The starting design was a 114-residue nanobody set against the PH domain of human Rho GTPase-activating protein 42.

Target sequence: QWTMEGYLYVQEKRPLGFTWIKHYCTYDKGSKTFTMSVSEMKSSGKMNGLVTSSPEMFKLKSCIRRKTDSIDKRFCFDIEVVERHGIITLQAFSEANRKLWLEAMDGKEP

Starting nanobody: QVQLQESGGGLVQAGGSLRLSCAASGSISSDYIMGWYRQAPGKQREFVAISLEGGRMIAGSVKGRFTISRDNAKNTVYLQMNSLEPEDTAVYYCNVDQDSTEYWGQGTQVTVSA

Here is the predicted structure of the unmutated complex.
Amino acid sequence: QWTMEGYLYVQEKRPLGFTWIKHYCTYDKGSKTFTMSVSEMKSSGKMNGLVTSSPEMFKLKSCIRRKTDSIDKRFCFDIEVVERHGIITLQAFSEANRKLWLEAMDGKEP
Amino acid sequence: QVQLQESGGGLVQAGGSLRLSCAASGSISSDYIMGWYRQAPGKQREFVAISLEGGRMIAGSVKGRFTISRDNAKNTVYLQMNSLEPEDTAVYYCNVDQDSTEYWGQGTQVTVSA
Repeated sequence: QWTMEGYLYVQEKRPLGFTWIKHYCTYDKGSKTFTMSVSEMKSSGKMNGLVTSSPEMFKLKSCIRRKTDSIDKRFCFDIEVVERHGIITLQAFSEANRKLWLEAMDGKEP
Repeated sequence: QVQLQESGGGLVQAGGSLRLSCAASGSISSDYIMGWYRQAPGKQREFVAISLEGGRMIAGSVKGRFTISRDNAKNTVYLQMNSLEPEDTAVYYCNVDQDSTEYWGQGTQVTVSA
């Protein structure tokens, strides 16, 4: 009956670790549809005025809060979606922001 | 303590637009949630929209017609209401939630005539 939208950082694996790429995300509770699109031009993307790619659309399978935060991985939660093998790790901007996303997406405790 | 002042309500024809404002004053933390609820006569107060750092939630009944935004420098939240319908007639209340304490405004009447 509602939609949640806002920015989240999406973890992407790199040869020597991982990086966080800012995405604009939405979740529609009625259809269980999660979308995300790259929306930030950081050091890896220097193109001001970049035409953002079409939003990727996913059907949500699960959403789980991370059990323990660490200094470099605070406010994280994991989702599984129908369209991808494996976990997508997302980072919110604050504990309140993560809590709201978890409530919107029927998130589970680990 | 936090005090809230709503403005922008009024009478408008169906299909019209209004913009509500809510200014918060007092001891405002950087981690507050601001939003709008509404109550039509004889009905329970219902959620309309909220804004927080990094995101927002919007009720499905107003999605695509109402937009919430905020100006953190002025501690002010706005509700842009487009394509108004008679069913949107209600008293609109501003809400601030910080540190597990809720603050409510006095409300502003929005009336949408056919």

Numbering runs sequentially along each chain, not by an antibody scheme. All structures and binding outcomes here were computed, and none was measured.

The nanobody lay with CDR2 along the target's N-terminal strand. Its Gly54, Arg56, Ile58 and framework Gly60 made backbone hydrogen bonds to target Tyr7, Glu5, Thr3 and Gln1, respectively. Beside this seam, binder Ile50, Leu52 and Met57 gathered around Leu100 on a target helix.

## Design 1: E53Q and G54D

Binder Glu53 had grazed target Asn97, and Gly54 had bonded to the Tyr7 backbone. The predicted verdict on the pair was destabilizing for binding. The nanobody had no reliable placement, leaving no contacts to implicate either swap.

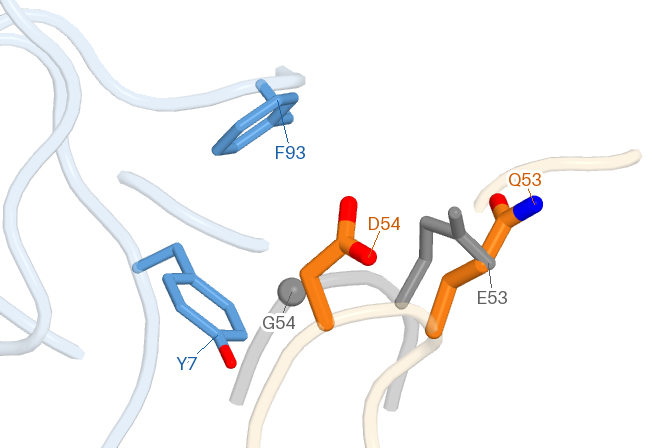
G54D and E53Q near target Tyr7 and Phe93, with old side chains gray, new ones orange and target residues blue. Here and below, any dashes link polar atoms that lie close in one sampled model; the text follows the consensus of the predictions, so the two can differ.

## Design 2: I58S

Binder Ile58 had paired with target Thr3 through its backbone. The predicted outcome for engagement was a loss, with no dependable docking. Serine can make the same backbone bond, so side-chain bulk probably mattered here.

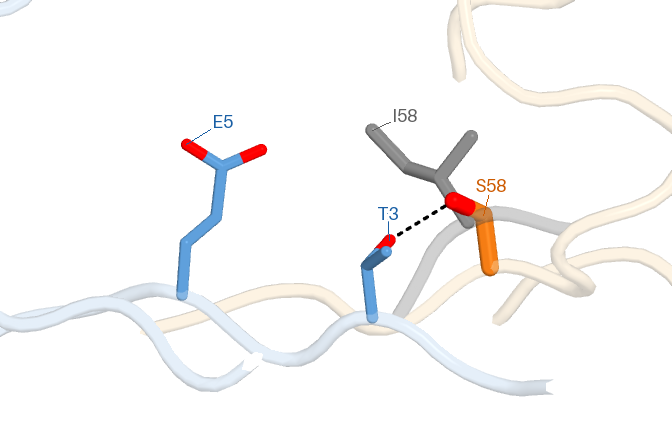
I58S beside target Thr3 and Glu5.

## Design 3: G54S and R56H

Binder Gly54 had bonded to target Tyr7, while Arg56 had held Glu5 by a backbone bond, packing and a salt bridge. If tested, this design should come out behind the working design. Its position was uncertain, though histidine, shorter and mostly uncharged, would plausibly be a poor substitute for arginine.

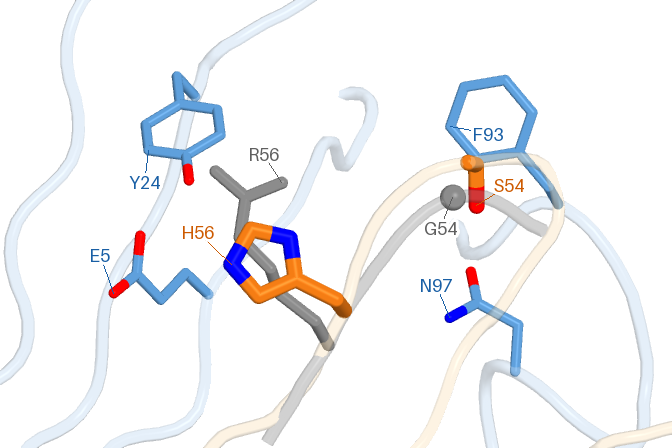
R56H and G54S with target Glu5, Tyr24, Phe93 and Asn97.

## Design 4: D31W and G54Y

Aromatics replaced CDR1 Asp31, which had brushed target Ser94 and Ala96, and Gly54, the partner of target Tyr7. Together they were computed to destabilize binding. No trustworthy arrangement emerged to show whether either ring was responsible.

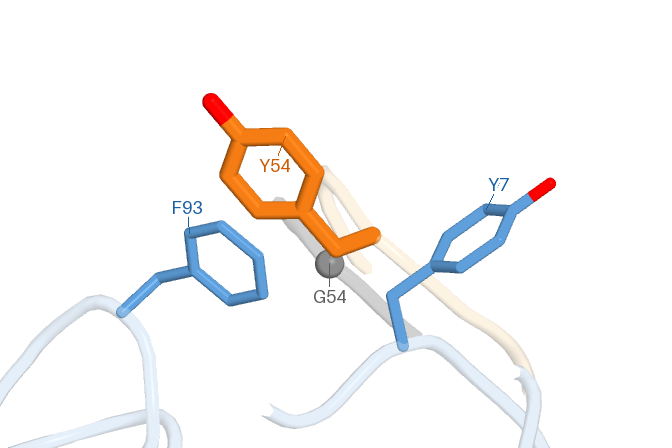
G54Y near target Tyr7 and Phe93.

## Design 5: G54I and I58L

Both binder positions had made backbone bonds along the seam, to target Tyr7 and Thr3. Modelled engagement declined, and the complex was again poorly defined. Even the modest change to leucine could not be judged apart from its companion.

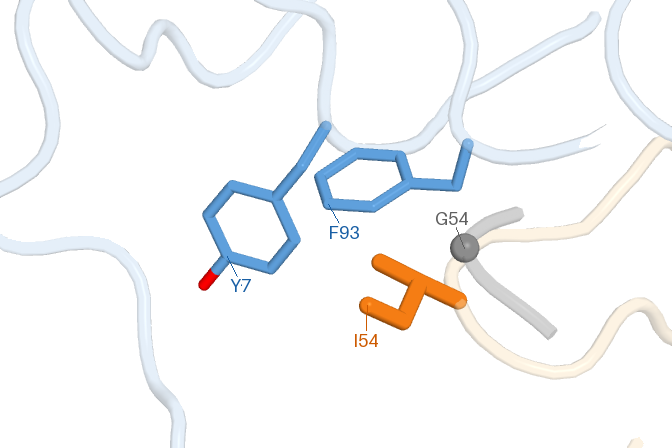
G54I near target Tyr7 and Phe93.

## Design 6: L52R and G55Y

Binder Leu52 had rested on target Ala96, Asn97 and Leu100, and Gly55 had skimmed Glu5 and Gly6. The pair was expected to trail the working design. Without a credible docking, I could only suspect crowding, or a charge placed against a largely nonpolar patch.

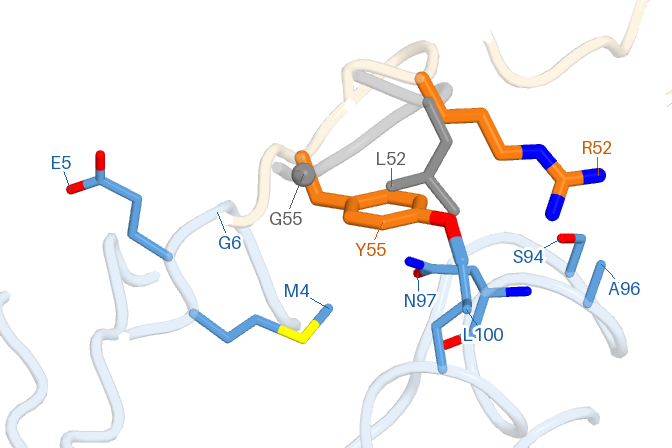
L52R and G55Y among target Met4, Glu5, Gly6, Ser94, Ala96, Asn97 and Leu100.

## Design 7: G55A

Binder Gly55 had made only glancing contact with target Glu5 and Gly6. Alanine was predicted to be strongly stabilizing for binding, and this became the working design.

Ala55 additionally brushed target Met4, Asn97 and Trp101, while binder Phe47, Ile50 and Met57 gained packing against target Pro110. The methyl probably filled a small hollow between strand and helix, and may have stiffened CDR2.

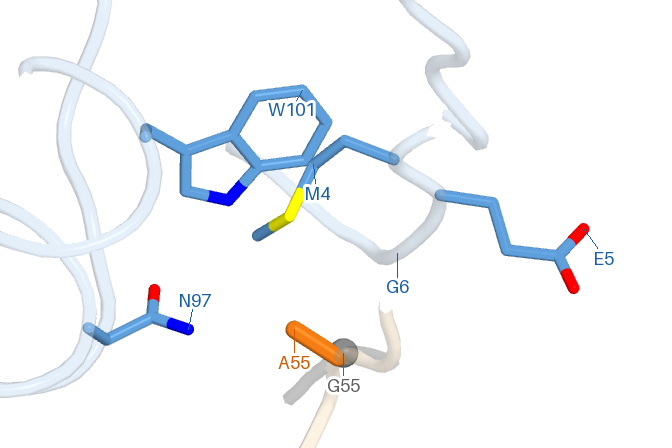
G55A among target Met4, Glu5, Gly6, Asn97 and Trp101.

## Design 8: L52Y and R56Y

Tyrosines replaced binder Leu52, which had sat on the target helix, and Arg56, which had paired with target Glu5. The computed outcome for engagement was a large loss.

Tyr52 hydrogen-bonded to target Ser94 but left Leu100, and Tyr56 traded the salt bridge for a hydrogen bond. Binder Ile33 reached target Ala96, and binder Asp97 paired with target Lys99. However, binder Phe47 and Ile50 left target Pro110, and the backbone bond to Tyr7 disappeared. The rings may have shifted the whole nanobody.

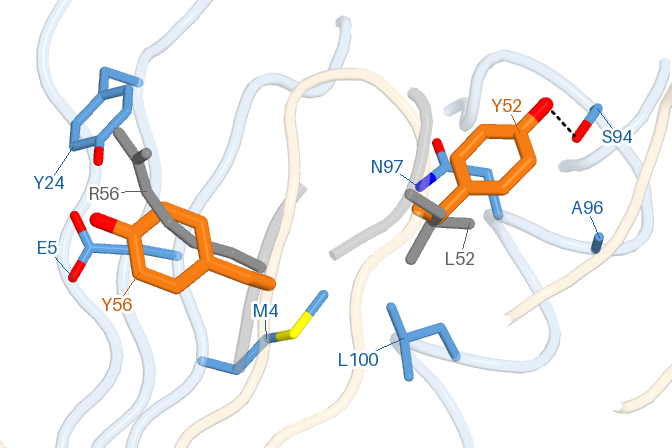
L52Y and R56Y with target Glu5, Ser94, Ala96, Asn97 and Leu100.

## Design 9: R56K and A59F

Binder Arg56 had formed a salt bridge with target Glu5, and Ala59 had lightly touched Gln1 and Trp2. In a test, this design should finish behind the working design. Lys56 kept the backbone bond and packing but not the bridge, and Phe59 gained nothing. Positive charge alone apparently did not reproduce arginine's fit, although the phenylalanine could also have cost something.

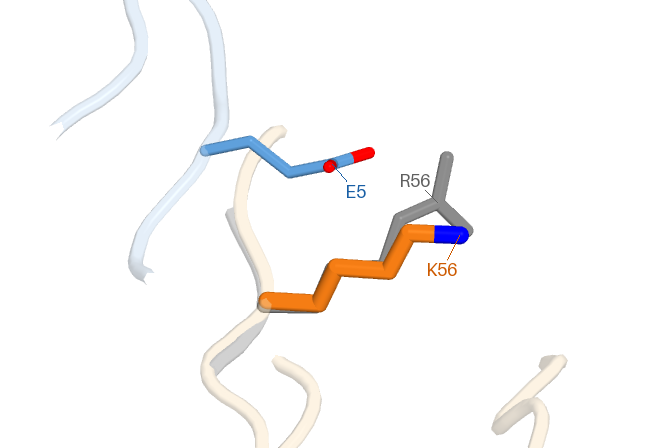
R56K beside target Glu5.

## Design 10: A55G and E102Q

Binder Ala55 had sat between the target's strand and helix, while CDR3 Glu102 had no lasting contact. The modelled verdict was destabilizing. Gly55 grazed only target Glu5 and Gly6, and Gln102 stayed clear. Binder Ile33 gained target Ala96, but the packing on Pro110 vanished. This largely mirrored design 7 and pointed to the missing methyl.

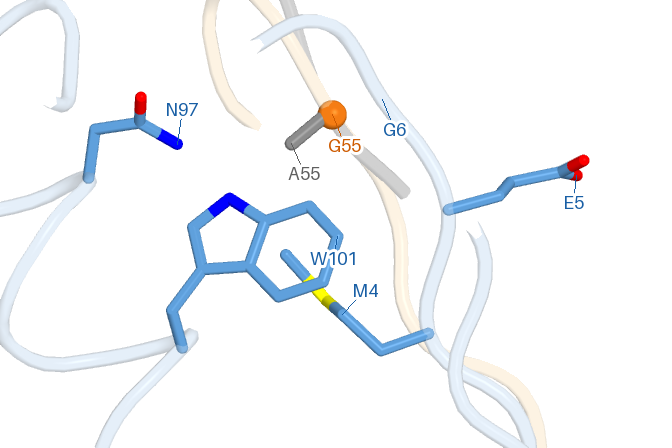
A55G among target Met4, Glu5, Gly6, Asn97 and Trp101.

## Design 11: G54E and I58Y

Binder Gly54 and Ile58 had made backbone bonds to target Tyr7 and Thr3. Predicted engagement improved, and both swaps were carried into the working design.

Glu54 packed against Tyr7 instead of bonding to its backbone, Tyr58 kept the Thr3 bond, and binder Lys63 gained a salt bridge to target Asp28. Binder Arg56 lost its bridge, and Ile50 and Met57 came off target Leu100, so the contacts did not clearly explain the gain. Glycine was evidently dispensable at 54, at least with Ala55 and Tyr58 present.

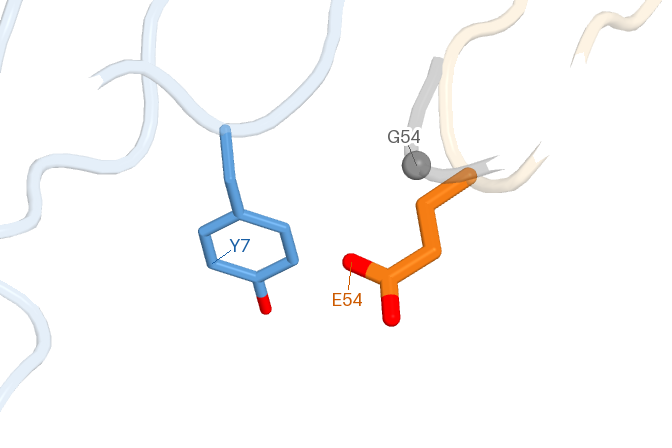
G54E against target Tyr7.

## Design 12: S30D

Binder Ser30, in CDR1, had no persistent contact with the target. If tested, this design should come out about level with the working design. Aspartate also stayed out of reach, which probably explained the indifference, and the swap was not kept.

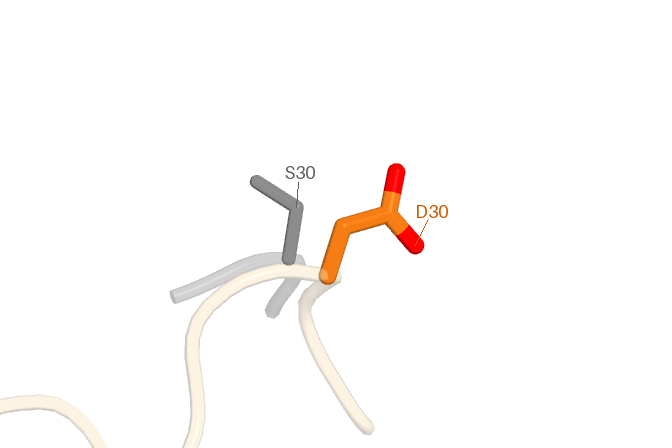
S30D, with no target residue close enough to draw.

## Design 13: E54G and Y58R

Binder Glu54 had leaned on target Tyr7, and Tyr58 had bonded to Thr3. The pair was predicted to be strongly destabilizing.

Gly54 recovered its backbone bond, Arg58 kept the one to Thr3, both Arg58 and Arg56 bridged to target Glu5, and binder Ile50 regained target Leu100. The contacts looked richer and did not account for the result. Losing the ring, losing the glutamate or placing two arginines together could each have contributed.

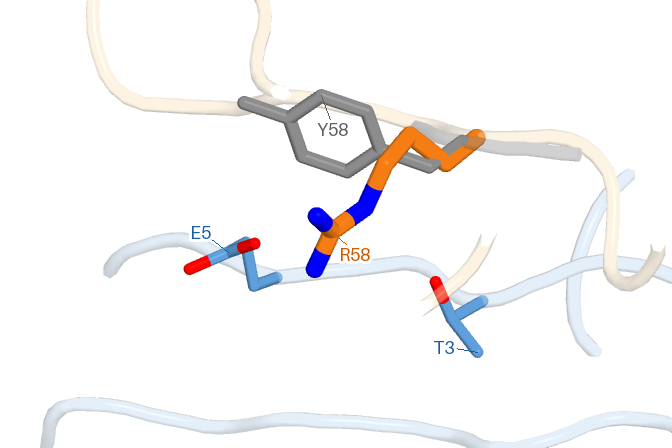
Y58R beside target Thr3 and Glu5.

## Design 14: D99R

Binder Asp99, in CDR3, had made no steady contact. The computed outcome for engagement was essentially no change. Arginine found no partner either, so the charge here seemed to matter little, and the working design kept aspartate.

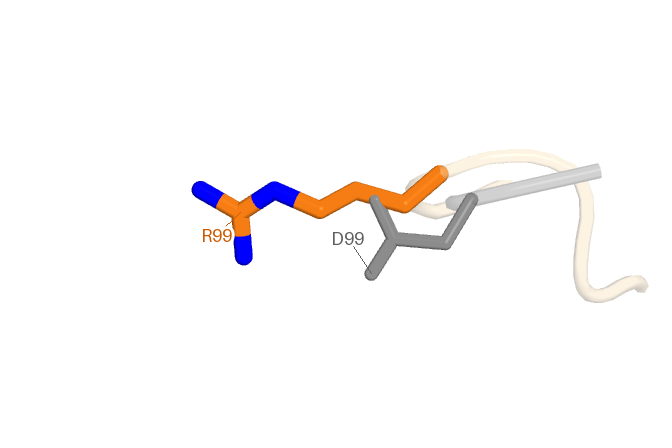
D99R, with no target residue near enough to show.

## Design 15: R56F

Binder Arg56 had retained its backbone bond and packing with target Glu5. Phenylalanine was expected to fall behind the working design. It preserved both contacts, and binder Met57 regained target Leu100. Arginine may simply suit the acidic neighbor better than a nonpolar ring does, even without a steady salt bridge.

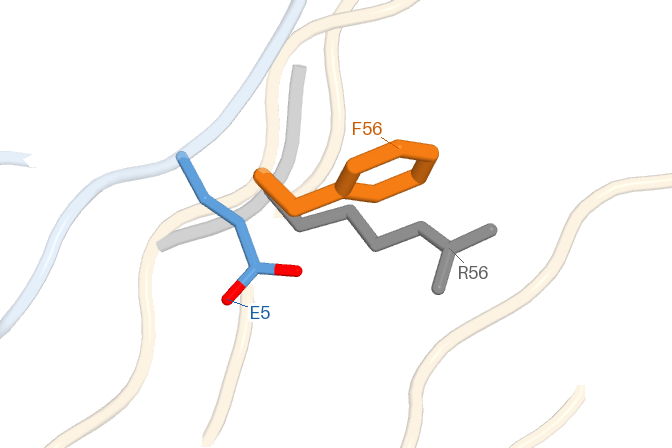
R56F beside target Glu5.

## Design 16: D31N and Y58I

Binder Asp31 had just reached target Ala96, and Tyr58 had paired with Thr3. The modelled effect on binding was destabilizing. Asn31 remained marginal, near target Ser94 and Ala96. Ile58 kept the backbone bond, but binder Lys63 lost target Asp28. That suggested tyrosine helped position this end of the seam, though the swap was not isolated.

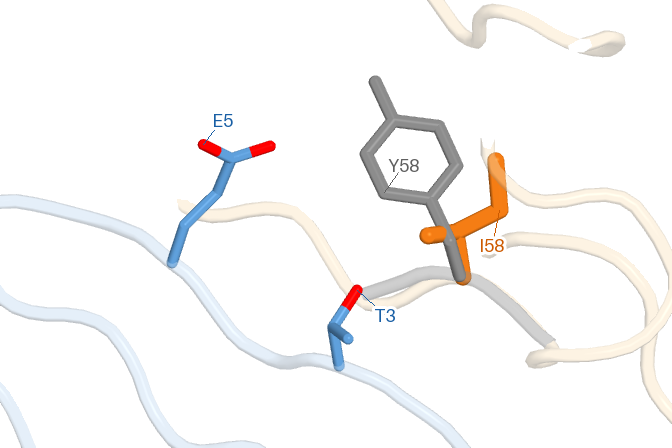
Y58I beside target Thr3 and Glu5.

## Design 17: L52V and Q98D

Binder Leu52 had packed against target Ala96, Asn97 and Leu100, while CDR3 Gln98 had no regular partner. The predicted outcome for engagement was an improvement, and both swaps joined the working design.

Val52 kept the same partners, and Asp98 stayed free. Binder Ile33 and Ile50 gained target Ala96 and Leu100, respectively, and binder Glu53 hydrogen-bonded to target Asn97, although the Asp28 bridge went. The shorter valine may have let the helix sit closer, but a contribution from Asp98 could not be excluded.

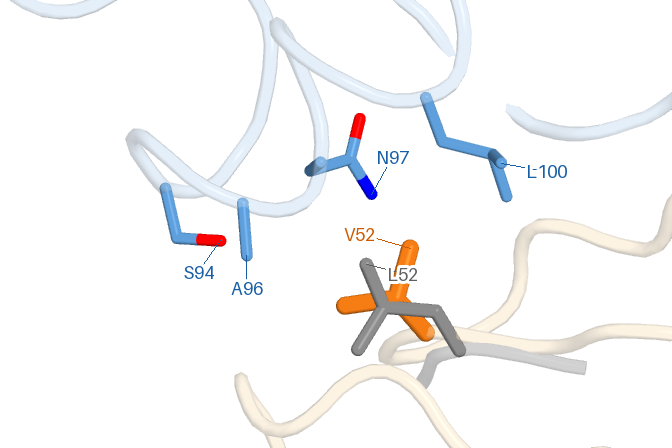
L52V against target Ser94, Ala96, Asn97 and Leu100.

## Design 18: E54D

Binder Glu54 had packed against target Tyr7. If tested, aspartate should come out roughly even with the working design. It kept the packing and added a hydrogen bond to the Tyr7 backbone. Either acid apparently fitted in this setting, and glutamate stayed.

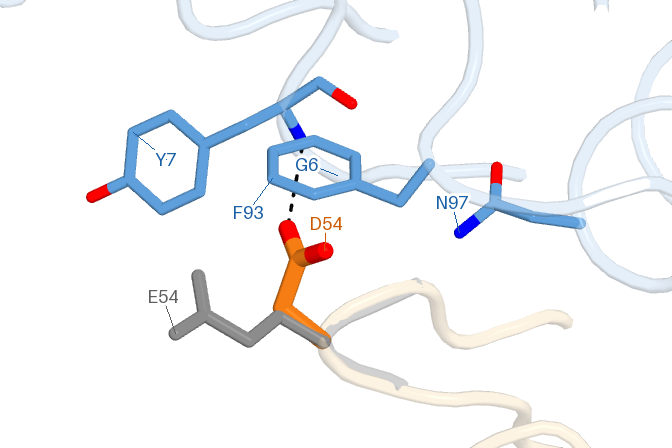
E54D with target Gly6, Tyr7, Phe93 and Asn97.

## Design 19: A55V and R56F

Binder Ala55 had lightly touched target Met4, Glu5, Gly6, Asn97 and Trp101, and Arg56 had bonded to the Glu5 backbone. The computed verdict was destabilizing.

Val55 packed against Trp101, and Phe56 kept the backbone bond and lay against Glu5. Binder Glu53 and Glu54, however, lost their respective contacts with target Asn97 and Tyr7. Valine may have pushed the loop outward, but R56F had already been unfavorable alone.

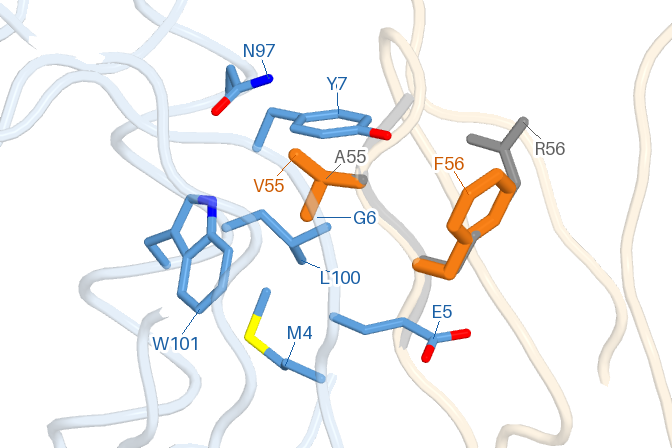
A55V and R56F with target Met4, Glu5, Tyr7, Asn97 and Trp101.

## The final design

The best overall was design 17, carrying L52V, G54E, G55A, I58Y and Q98D. It was predicted to bind far better than the start, with a confidently modelled interface.

Final nanobody: QVQLQESGGGLVQAGGSLRLSCAASGSISSDYIMGWYRQAPGKQREFVAISVEEARMYAGSVKGRFTISRDNAKNTVYLQMNSLEPEDTAVYYCNVDDDSTEYWGQGTQVTVSA

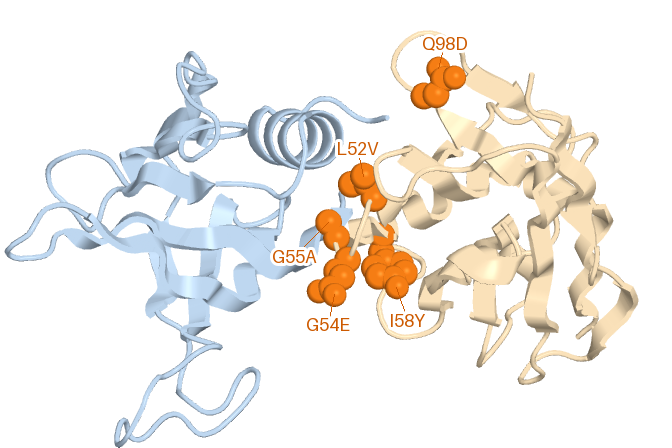
The final complex, with the target pale blue, the binder pale orange and side chains that differ from the start as orange spheres.

Against this target, the predictions favor a strand-like seam, with binder residues 56, 58 and 60 bonding to the backbone of target Glu5, Thr3 and Gln1. Beside it they favor nonpolar packing. In the final complex, binder Ile33, Ile50, Val52 and Met57 covered the target helix from Ala96 to Ala104, while Phe47, Ile50 and Met57 met target Pro110. At the edges, binder Glu53 hydrogen-bonded to target Ser94 and Asn97, and Lys63 bridged to target Glu5.

The clearest predicted preferences are alanine at binder position 55 and arginine at 56. With less certainty, because they arrived through paired swaps, the predictions favor a compact aliphatic residue at 52, an acid at 54 and tyrosine at 58. They disfavor serine at 58, glycine at 55 and phenylalanine at 56, and cast suspicion on bulky residues at 52 and 55 and arginine at 58. Charge changes at binder positions 30 and 99 made little difference, and extra hydrogen bonds or salt bridges alone were no guarantee of better predicted binding.